Side-chain changes in a minibinder against a GLPGLI family protein

The starting design is a helical minibinder of 86 residues, modelled against a GLPGLI family protein from Flavobacteriales.

Target sequence: MKTLIKIALLLTILYGIKINAQIDTLQYLKTNFEIQKTEYIGKPFSYLLDKMTQIQPKTNWSSQGKDLGKTYSTNFIFCDKEYSFYNAVTLYIVWQEIIPTPQIRYYEKKNGFYFTNEEKNFYGNKIIKDIAVFR

Starting binder sequence: DEKKEKKIQKLKKKVAKILKGDPPDYDKAVELALKVVEIDDDQRLYTAFFLLQRADILEDEGDPDNKPIIKKMKKKADELLDEEDQ

Backbone model:
């Protein structure tokens, strides 16, 4: 009984530490996903998100390149839109298959660039070609 | 090095505060973002992507009064991405 209470209290403290942003998000993402990218290349994005237990993206944005209408990559960002220039740890995913840009723009406009369950479901079945993590 | 990084972080923090303003001073935000590149040229790609992201957000909001600043953001981002001229 007392041992289980101590274990539960320790887990609560560790969980609280994560929530209080003692997590080095850049190092966490680099160590577990960028350095380990061979585990994730060829897998659905949902497989990666399911392994990302300590934090999830907050916003997302896909840059338009010169090839309008075709999206090759998406930025998954771990802060609010207003902070994207200040402390924006970014998970950069290159997709194995091009995503038609109007499909992405639909969700970006609808949800104001926030990463909601809709974006999670939409990107979840897209196959990862490459991973970069940067600030 | 440490001085440069502190200056850059102060500028980036100020940009975030400006963007939370009501109304946000987008011209000032662009000005300060470009100053970051003046301090550290390695910030080019990051700053260009920020400007493009912000332009997309503003375009999505649909306020026609923002058309000139949206155009400016896209133009400045394109200039920053042209690494072959640097």
């Amino acid at each position: 009984m007392k041992t289980l209470i101590k274990i539960a209290l320790l887990l609560t403290i560790l969980y609280g530490i994560k929530i209080n942003a003692q997590i080095d998000t850049l190092q966490y993402l680099k160590t577990n996903f960028e350095i380990q990218k061979t585990e994730y290349i060829g897998k659905p994005f949902s497989y990666l998100l399911d392994k990302m237990t300590q934090i999830q993206p907050k916003t997302n944005w896909s840059s338009q390149g010169k090839d309008l209408g075709k999206t090759y990559s998406t930025n998954f960002i771990f802060c609010d839109k207003e902070y994207s220039f200040y402390n924006a740890v970014t998970l950069y995913i290159v997709w194995q298959e091009i995503i038609p840009t109007p499909q992405i723009r639909y969700y970006e406009k609808k949800n104001g660039f926030y990463f909601t369950n809709e974006e999670k479901n939409f990107y979840g079945n897209k196959i990862i070609k490459d991973i970069a993590v940067f600030r | 090095d440490e001085k440069k990084e502190k200056k850059i972080q102060k500028l980036k923090k100020k940009v975030a505060k400006i963007l939370k303003g009501d109304p946000p001073d987008y011209d000032k935000a662009v000005e300060l973002a470009l100053k970051v590149v003046e301090i550290d040229d390695d910030q080019r790609l990051y700053t260009a992507f920020f400007l493009l992201q912000r332009a997309d957000i503003l375009e999505d909001e649909g306020d026609p009064d923002n058309k000139p600043i949206i155009k400016k953001m896209k133009k400045k981002a394109d200039e920053l991405l042209d690494e072959e001229d640097q």

The binder sits over two aromatic landmarks on the target. The first, Phe85, is surrounded by binder residues Lys12 and Val15 of helix 1, Ala33 and Val36 of helix 2, and Tyr46, Thr47 and Phe50 of helix 3. Helix 1 also covers the target's nearby Glu82, Tyr83 and Tyr86. The second landmark, Trp61, lies against helix 3, which continues toward the target's Phe113, Arg105 and Lys109. All structures and binding effects described here are computed, and none has been tested by experiment.

1. The first design makes the change Ala16→Trp in helix 1, where alanine rests against the target's Tyr83. Per the model, the change probably impairs recognition of the target severely. No reliable binding arrangement emerges, which suggests that a space suited to a methyl group cannot hold an indole ring. The starting design remains the current lead.

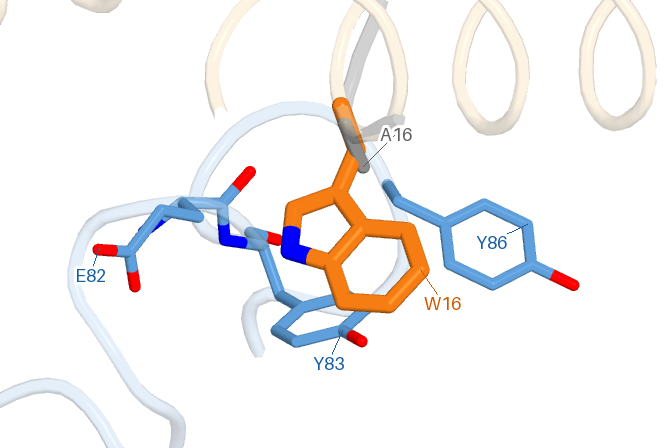
Ala16→Trp is laid onto the earlier design's pose, with the old side chain in gray, the new one in orange and target residues Glu82, Tyr83 and Tyr86 in blue. Only one of the repeated predictions is pictured each time, with dashes for its possible hydrogen bonds; the text follows the consensus of the predictions, so the two can differ.

2. In Lys13→Leu/Leu19→Arg/Gln53→Met, the original lysine touches the target's Tyr86 and the leucine its Glu82, while the glutamine, on helix 3, meets Trp61 and hydrogen-bonds to Ser84. This variant is predicted to bind the target far worse. Its position on the target is uncertain. Methionine cannot reproduce the glutamine's hydrogen bonding, but any of the three changes could be responsible.

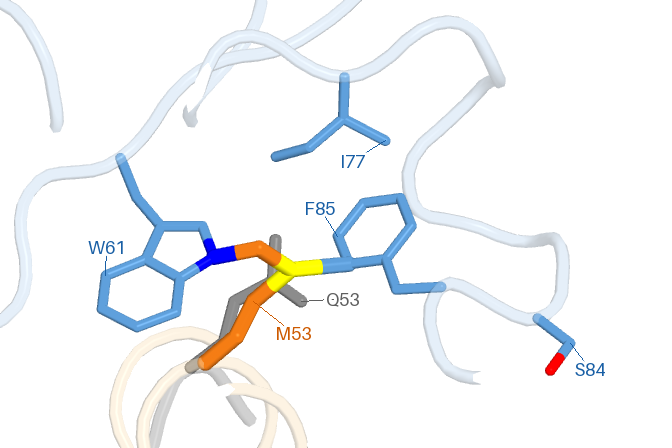
Gln53→Met is shown with target residues Trp61, Ile77, Ser84 and Phe85.

3. Arg54→Met replaces a helix 3 arginine that hydrogen-bonds to the backbone of the target's Lys81. For predicted binding, the change is strongly detrimental. The model cannot place the binder with confidence. Methionine's side chain has no hydrogen-bond donor, so the loss of that backbone link is a plausible cause.

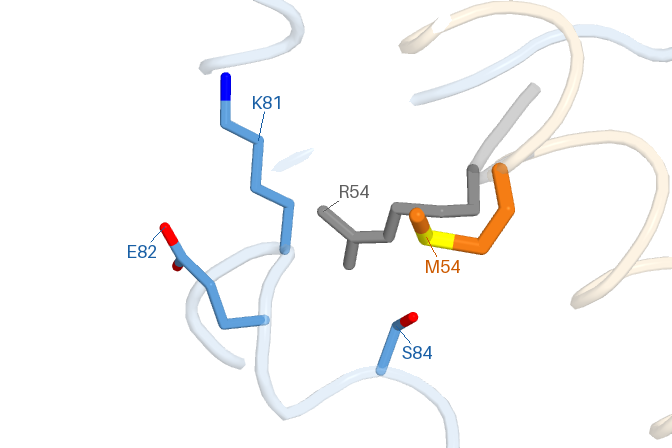
Arg54→Met is shown beside target residues Lys81, Glu82 and Ser84.

4. Leu52→Tyr alters a helix 3 residue lying against the target's Trp61. Versus the current lead, this variant is predicted to be the weaker binder. Tyrosine still touches Trp61 and finds no new partner, so the contacts alone do not explain the decline.

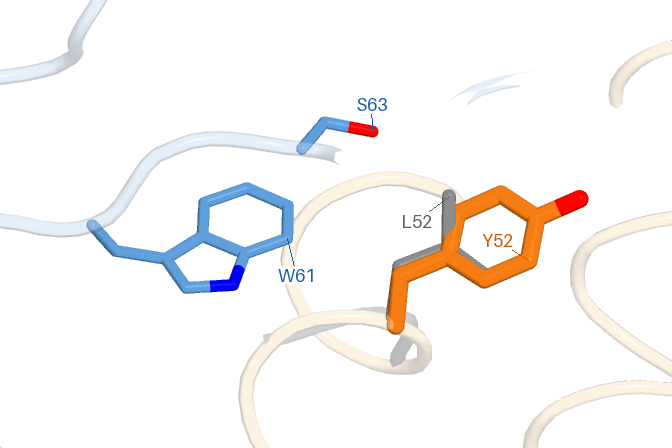
Leu52→Tyr appears with target residues Trp61 and Ser63.

5. Phe49→Thr, one turn earlier on helix 3, exchanges another neighbor of the target's Trp61. Per the model, the change probably impairs recognition. The resulting complex is too uncertain to interpret, but a small, polar, β-branched side chain is likely a poor substitute for a broad hydrophobic ring.

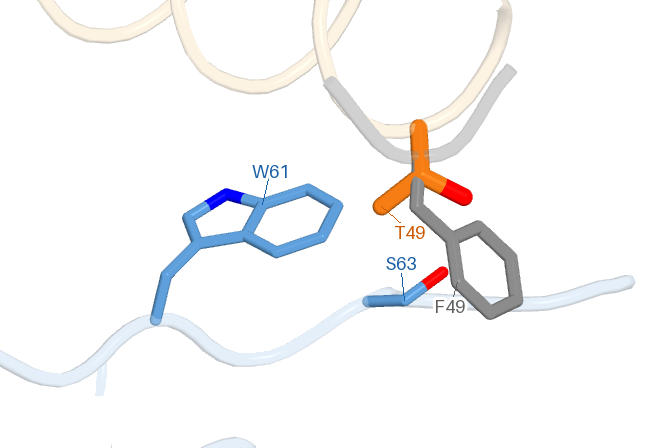
Phe49→Thr is drawn next to target residues Trp61 and Ser63.

6. Phe50→Val changes a helix 3 ring that contacts the target's Phe85. The variant is expected to bind the target much worse. No dependable pose is found. Valine is hydrophobic but short, so the site may need the reach and flat face of a ring.

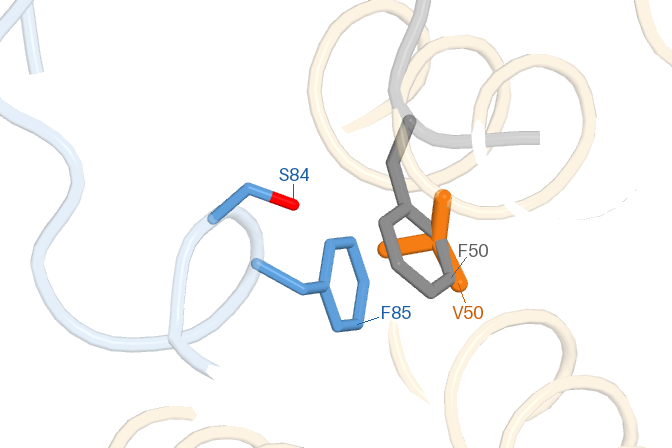
Phe50→Val is laid onto the earlier design's pose, near target residues Ser84 and Phe85.

7. Arg54→Trp returns to the arginine bonded to the backbone of the target's Lys81. For predicted binding, the change is strongly beneficial. Tryptophan keeps that hydrogen bond, adds one to the target's Ser84, and lies against Lys81 and Glu82. Unlike methionine, it offers a donor together with a large, rigid packing surface, which probably accounts for the gain. This design becomes the current lead, and Trp54 is carried forward.

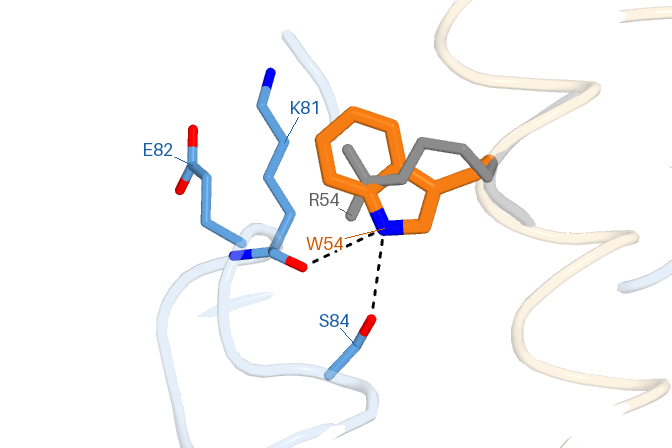
Arg54→Trp is shown with target residues Lys81, Glu82 and Ser84.

8. Thr47→Met lengthens a helix 3 residue that borders the target's Phe85. Versus the current lead, the variant is modelled as by far the weaker binder. It has no well-defined placement, perhaps because methionine intrudes on the space that Phe85 occupies.

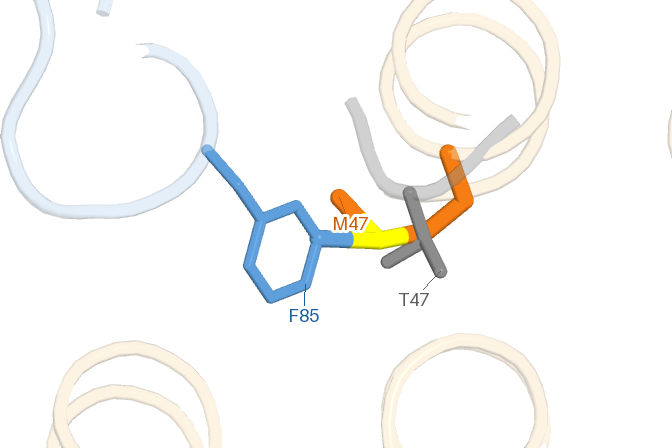
Thr47→Met appears beside the target's Phe85.

9. Leu19→Tyr changes the helix 1 leucine that leans on the target's Glu82. Per the model, recognition of the target is probably greatly impaired. With no trustworthy pose the cause is unclear, although the longer, rigid ring may fit poorly against the target's helix.

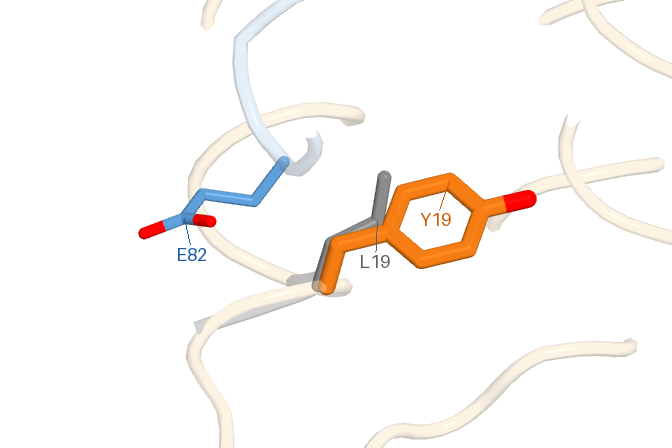
Leu19→Tyr is drawn with the target's Glu82.

10. The next design combines Leu19→Ile/Asp56→Tyr/Asp60→Pro. In the current lead, Leu19 touches the target's Glu82, while on helix 3 Asp56 hydrogen-bonds to its Trp61 and Asp60 meets its Lys109 and Phe113. The variant is predicted to bind far worse. Ile19 retains its contact, and Pro60 touches the target's Arg105 and Lys109. Tyr56 spreads over the target's Trp61, Gln64, Arg105, Glu108 and Phe113, hydrogen-bonding to Arg105 and Glu108. However, the bond to Trp61 disappears, as does one from binder Lys12 to target Asn87. Those losses, or proline's tendency to disrupt helices, may outweigh the added contacts, though no single change can be blamed.

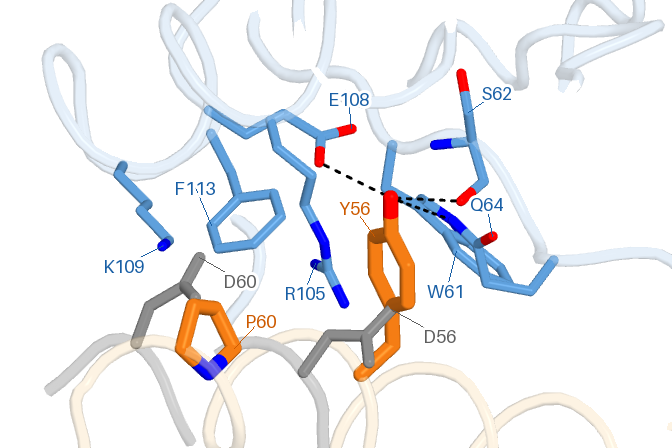
Asp56→Tyr/Asp60→Pro is shown among target residues including Trp61, Arg105, Glu108, Lys109 and Phe113.

11. Leu19→Arg/Gln53→Trp/Ile57→Tyr enlarges three side chains. The leucine contacts the target's Glu82, the glutamine its Trp61, and the isoleucine, on helix 3, its Lys81 and Phe113. For computed binding, the combination is highly detrimental. The model settles on no convincing complex. Crowding is a reasonable guess, but the individual effects cannot be separated.

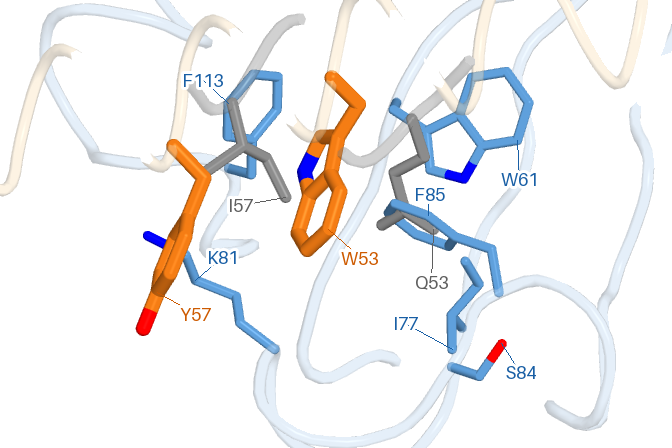
Gln53→Trp/Ile57→Tyr appears with target residues Trp61, Ile77, Lys81, Ser84, Phe85 and Phe113.

12. Gln53→Phe changes only the glutamine beside the target's Trp61. Versus the current lead, this variant is predicted to be the stronger binder. Phenylalanine keeps the Trp61 contact and also reaches the target's Ile77, Lys81, Ser84 and Phe113. This largely nonpolar patch probably suits a phenyl ring better than a polar amide. The current lead now carries Phe53 and Trp54.

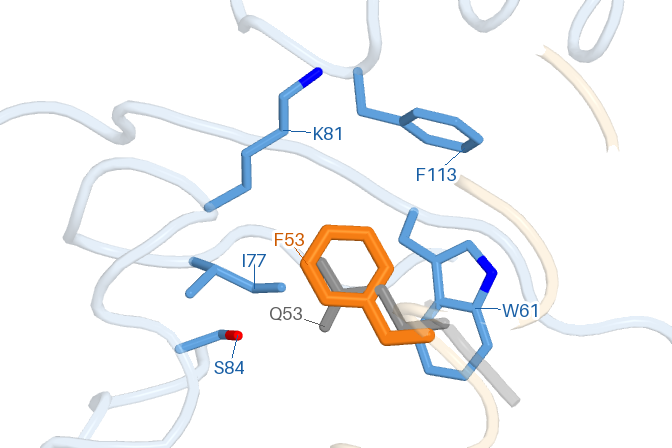
Gln53→Phe is shown among target residues Trp61, Ile77, Lys81, Ser84 and Phe113.

13. Ala33→Met alters the helix 2 alanine that faces the target's Phe85. Per the model, the change probably causes a large loss of recognition. The binder can no longer be placed reliably. As at position 47, a longer side chain may fill the room needed for the target's ring.

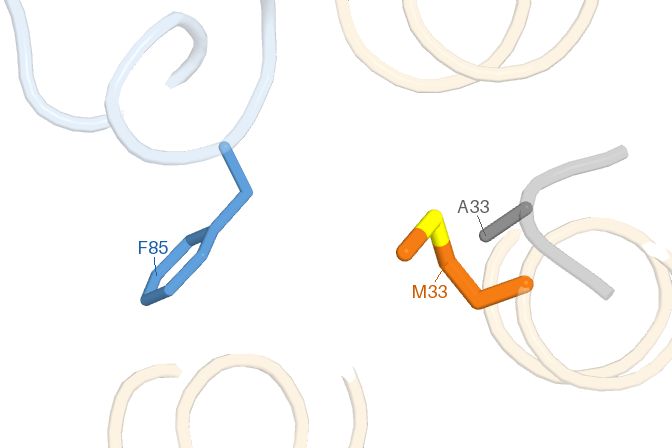
Ala33→Met is drawn next to the target's Phe85.

14. Phe53→Tyr adds a hydroxyl to the ring that contacts the target's Trp61, Ile77, Lys81, Ser84 and Phe113. The variant is expected to bind about as well as the current lead. Tyrosine keeps these partners except Lys81 and makes no hydrogen bond to the target, suggesting that the ring does the work. Phe53 is retained.

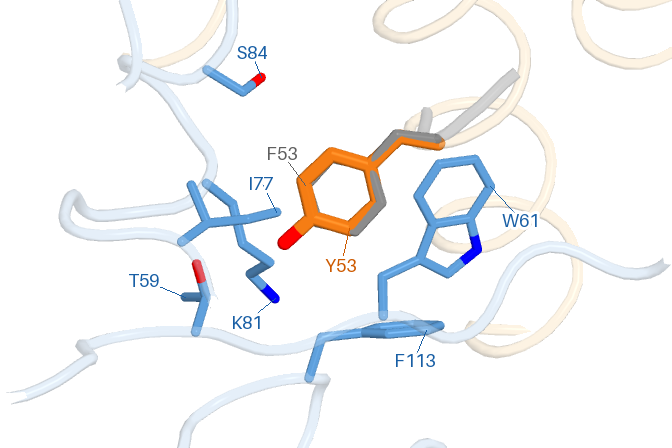
Phe53→Tyr appears with target residues Thr59, Trp61, Ile77, Lys81, Ser84 and Phe113.

15. Phe49→Tyr makes the same addition to a ring that, in the current lead, touches the target's Trp61, Asn75, Ile77 and Phe134. For predicted binding, the change is detrimental. Only the Trp61 contact survives. The hydroxyl may be hard to accommodate against the target's strands, displacing the ring from its other partners.

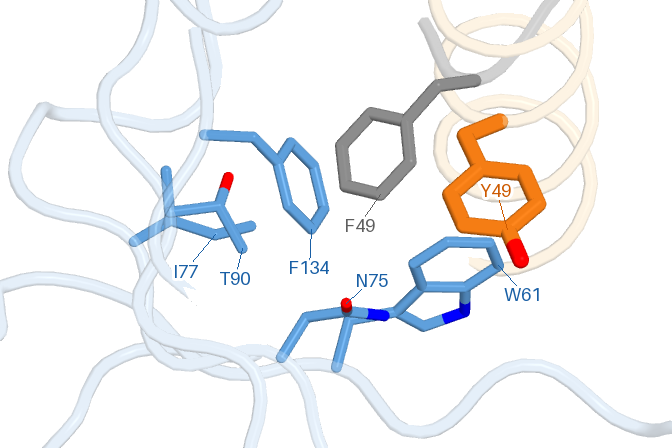
Phe49→Tyr is shown with target residues Trp61, Asn75, Ile77, Thr90 and Phe134.

16. Tyr46→His/Phe50→His/Asp60→Ala changes three helix 3 positions. Tyr46 hydrogen-bonds to the target backbone at Ser84, Phe85, Asn87 and Ala88 and touches Phe85, Asn87 and Arg135. Phe50 lies against the target's Ser84 and Phe85, and Asp60 against its Phe113. Versus the current lead, the variant is predicted to be the stronger binder. His46 keeps only the contact and backbone bond with Phe85. His50 preserves the old ring's packing and adds hydrogen bonds to Ser84 and to the backbone of Ser84 and Phe85, while Ala60 meets the target's Lys109 and Phe113. Elsewhere, binder Asp56 gains a salt bridge to target Arg105, Trp54 comes against target Phe85, and Phe53 trades target Ile77 for Thr59. Binder Gln9 and Lys12 lose their bonds to target Asn87. A ring that also hydrogen-bonds at position 50 could explain the gain, but none of these changes is tested alone. All three are kept.

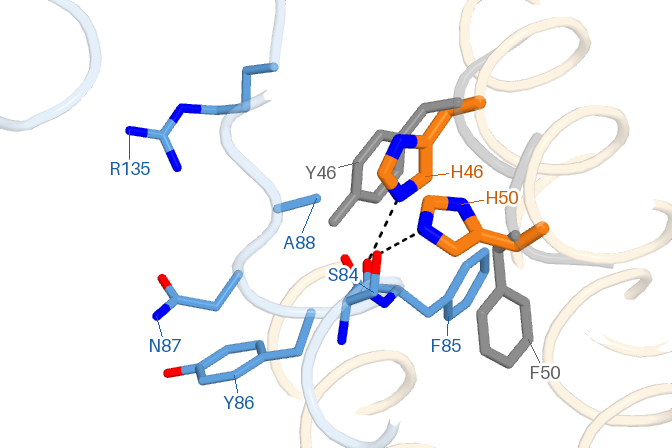
Tyr46→His/Phe50→His is drawn with target residues Ser84, Phe85, Tyr86, Asn87, Ala88 and Arg135.

The best design overall carries Tyr46→His/Phe50→His/Gln53→Phe/Arg54→Trp/Asp60→Ala. It is predicted to bind far better than the starting design, and its interface is modelled with confidence.

Final binder sequence: DEKKEKKIQKLKKKVAKILKGDPPDYDKAVELALKVVEIDDDQRLHTAFHLLFWADILEAEGDPDNKPIIKKMKKKADELLDEEDQ

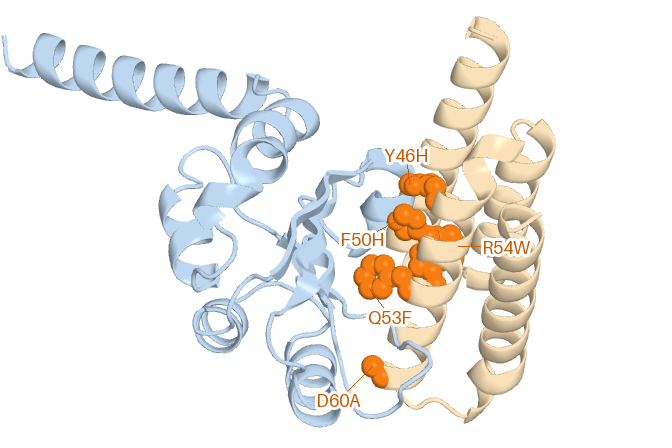
The whole final complex shows the target in pale blue and the binder in pale orange, with side chains that differ from the start as orange spheres.

The predictions favor a binder that encloses the target's Phe85 while leaving it room. Small residues suit binder positions 33 and 47 beside that ring, and position 16 opposite the target's Tyr83. Along the target's Lys81 to Phe85 stretch, they favor rings that can also hydrogen-bond: tryptophan at binder position 54, the single change with the largest predicted benefit, and histidines at 46 and 50, which are supported only in combination with Ala60.

Around the target's Trp61, the predictions favor phenylalanine at binder position 49, leucine at 52, and phenylalanine or tyrosine at 53. The best design also keeps Asp56 as a polar partner for the target's Trp61 and Arg105. The changes they argue against are added bulk at 16, 33 or 47, tyrosine at 19, 49 or 52, small β-branched residues in place of the rings at 49 and 50, and methionine at 54.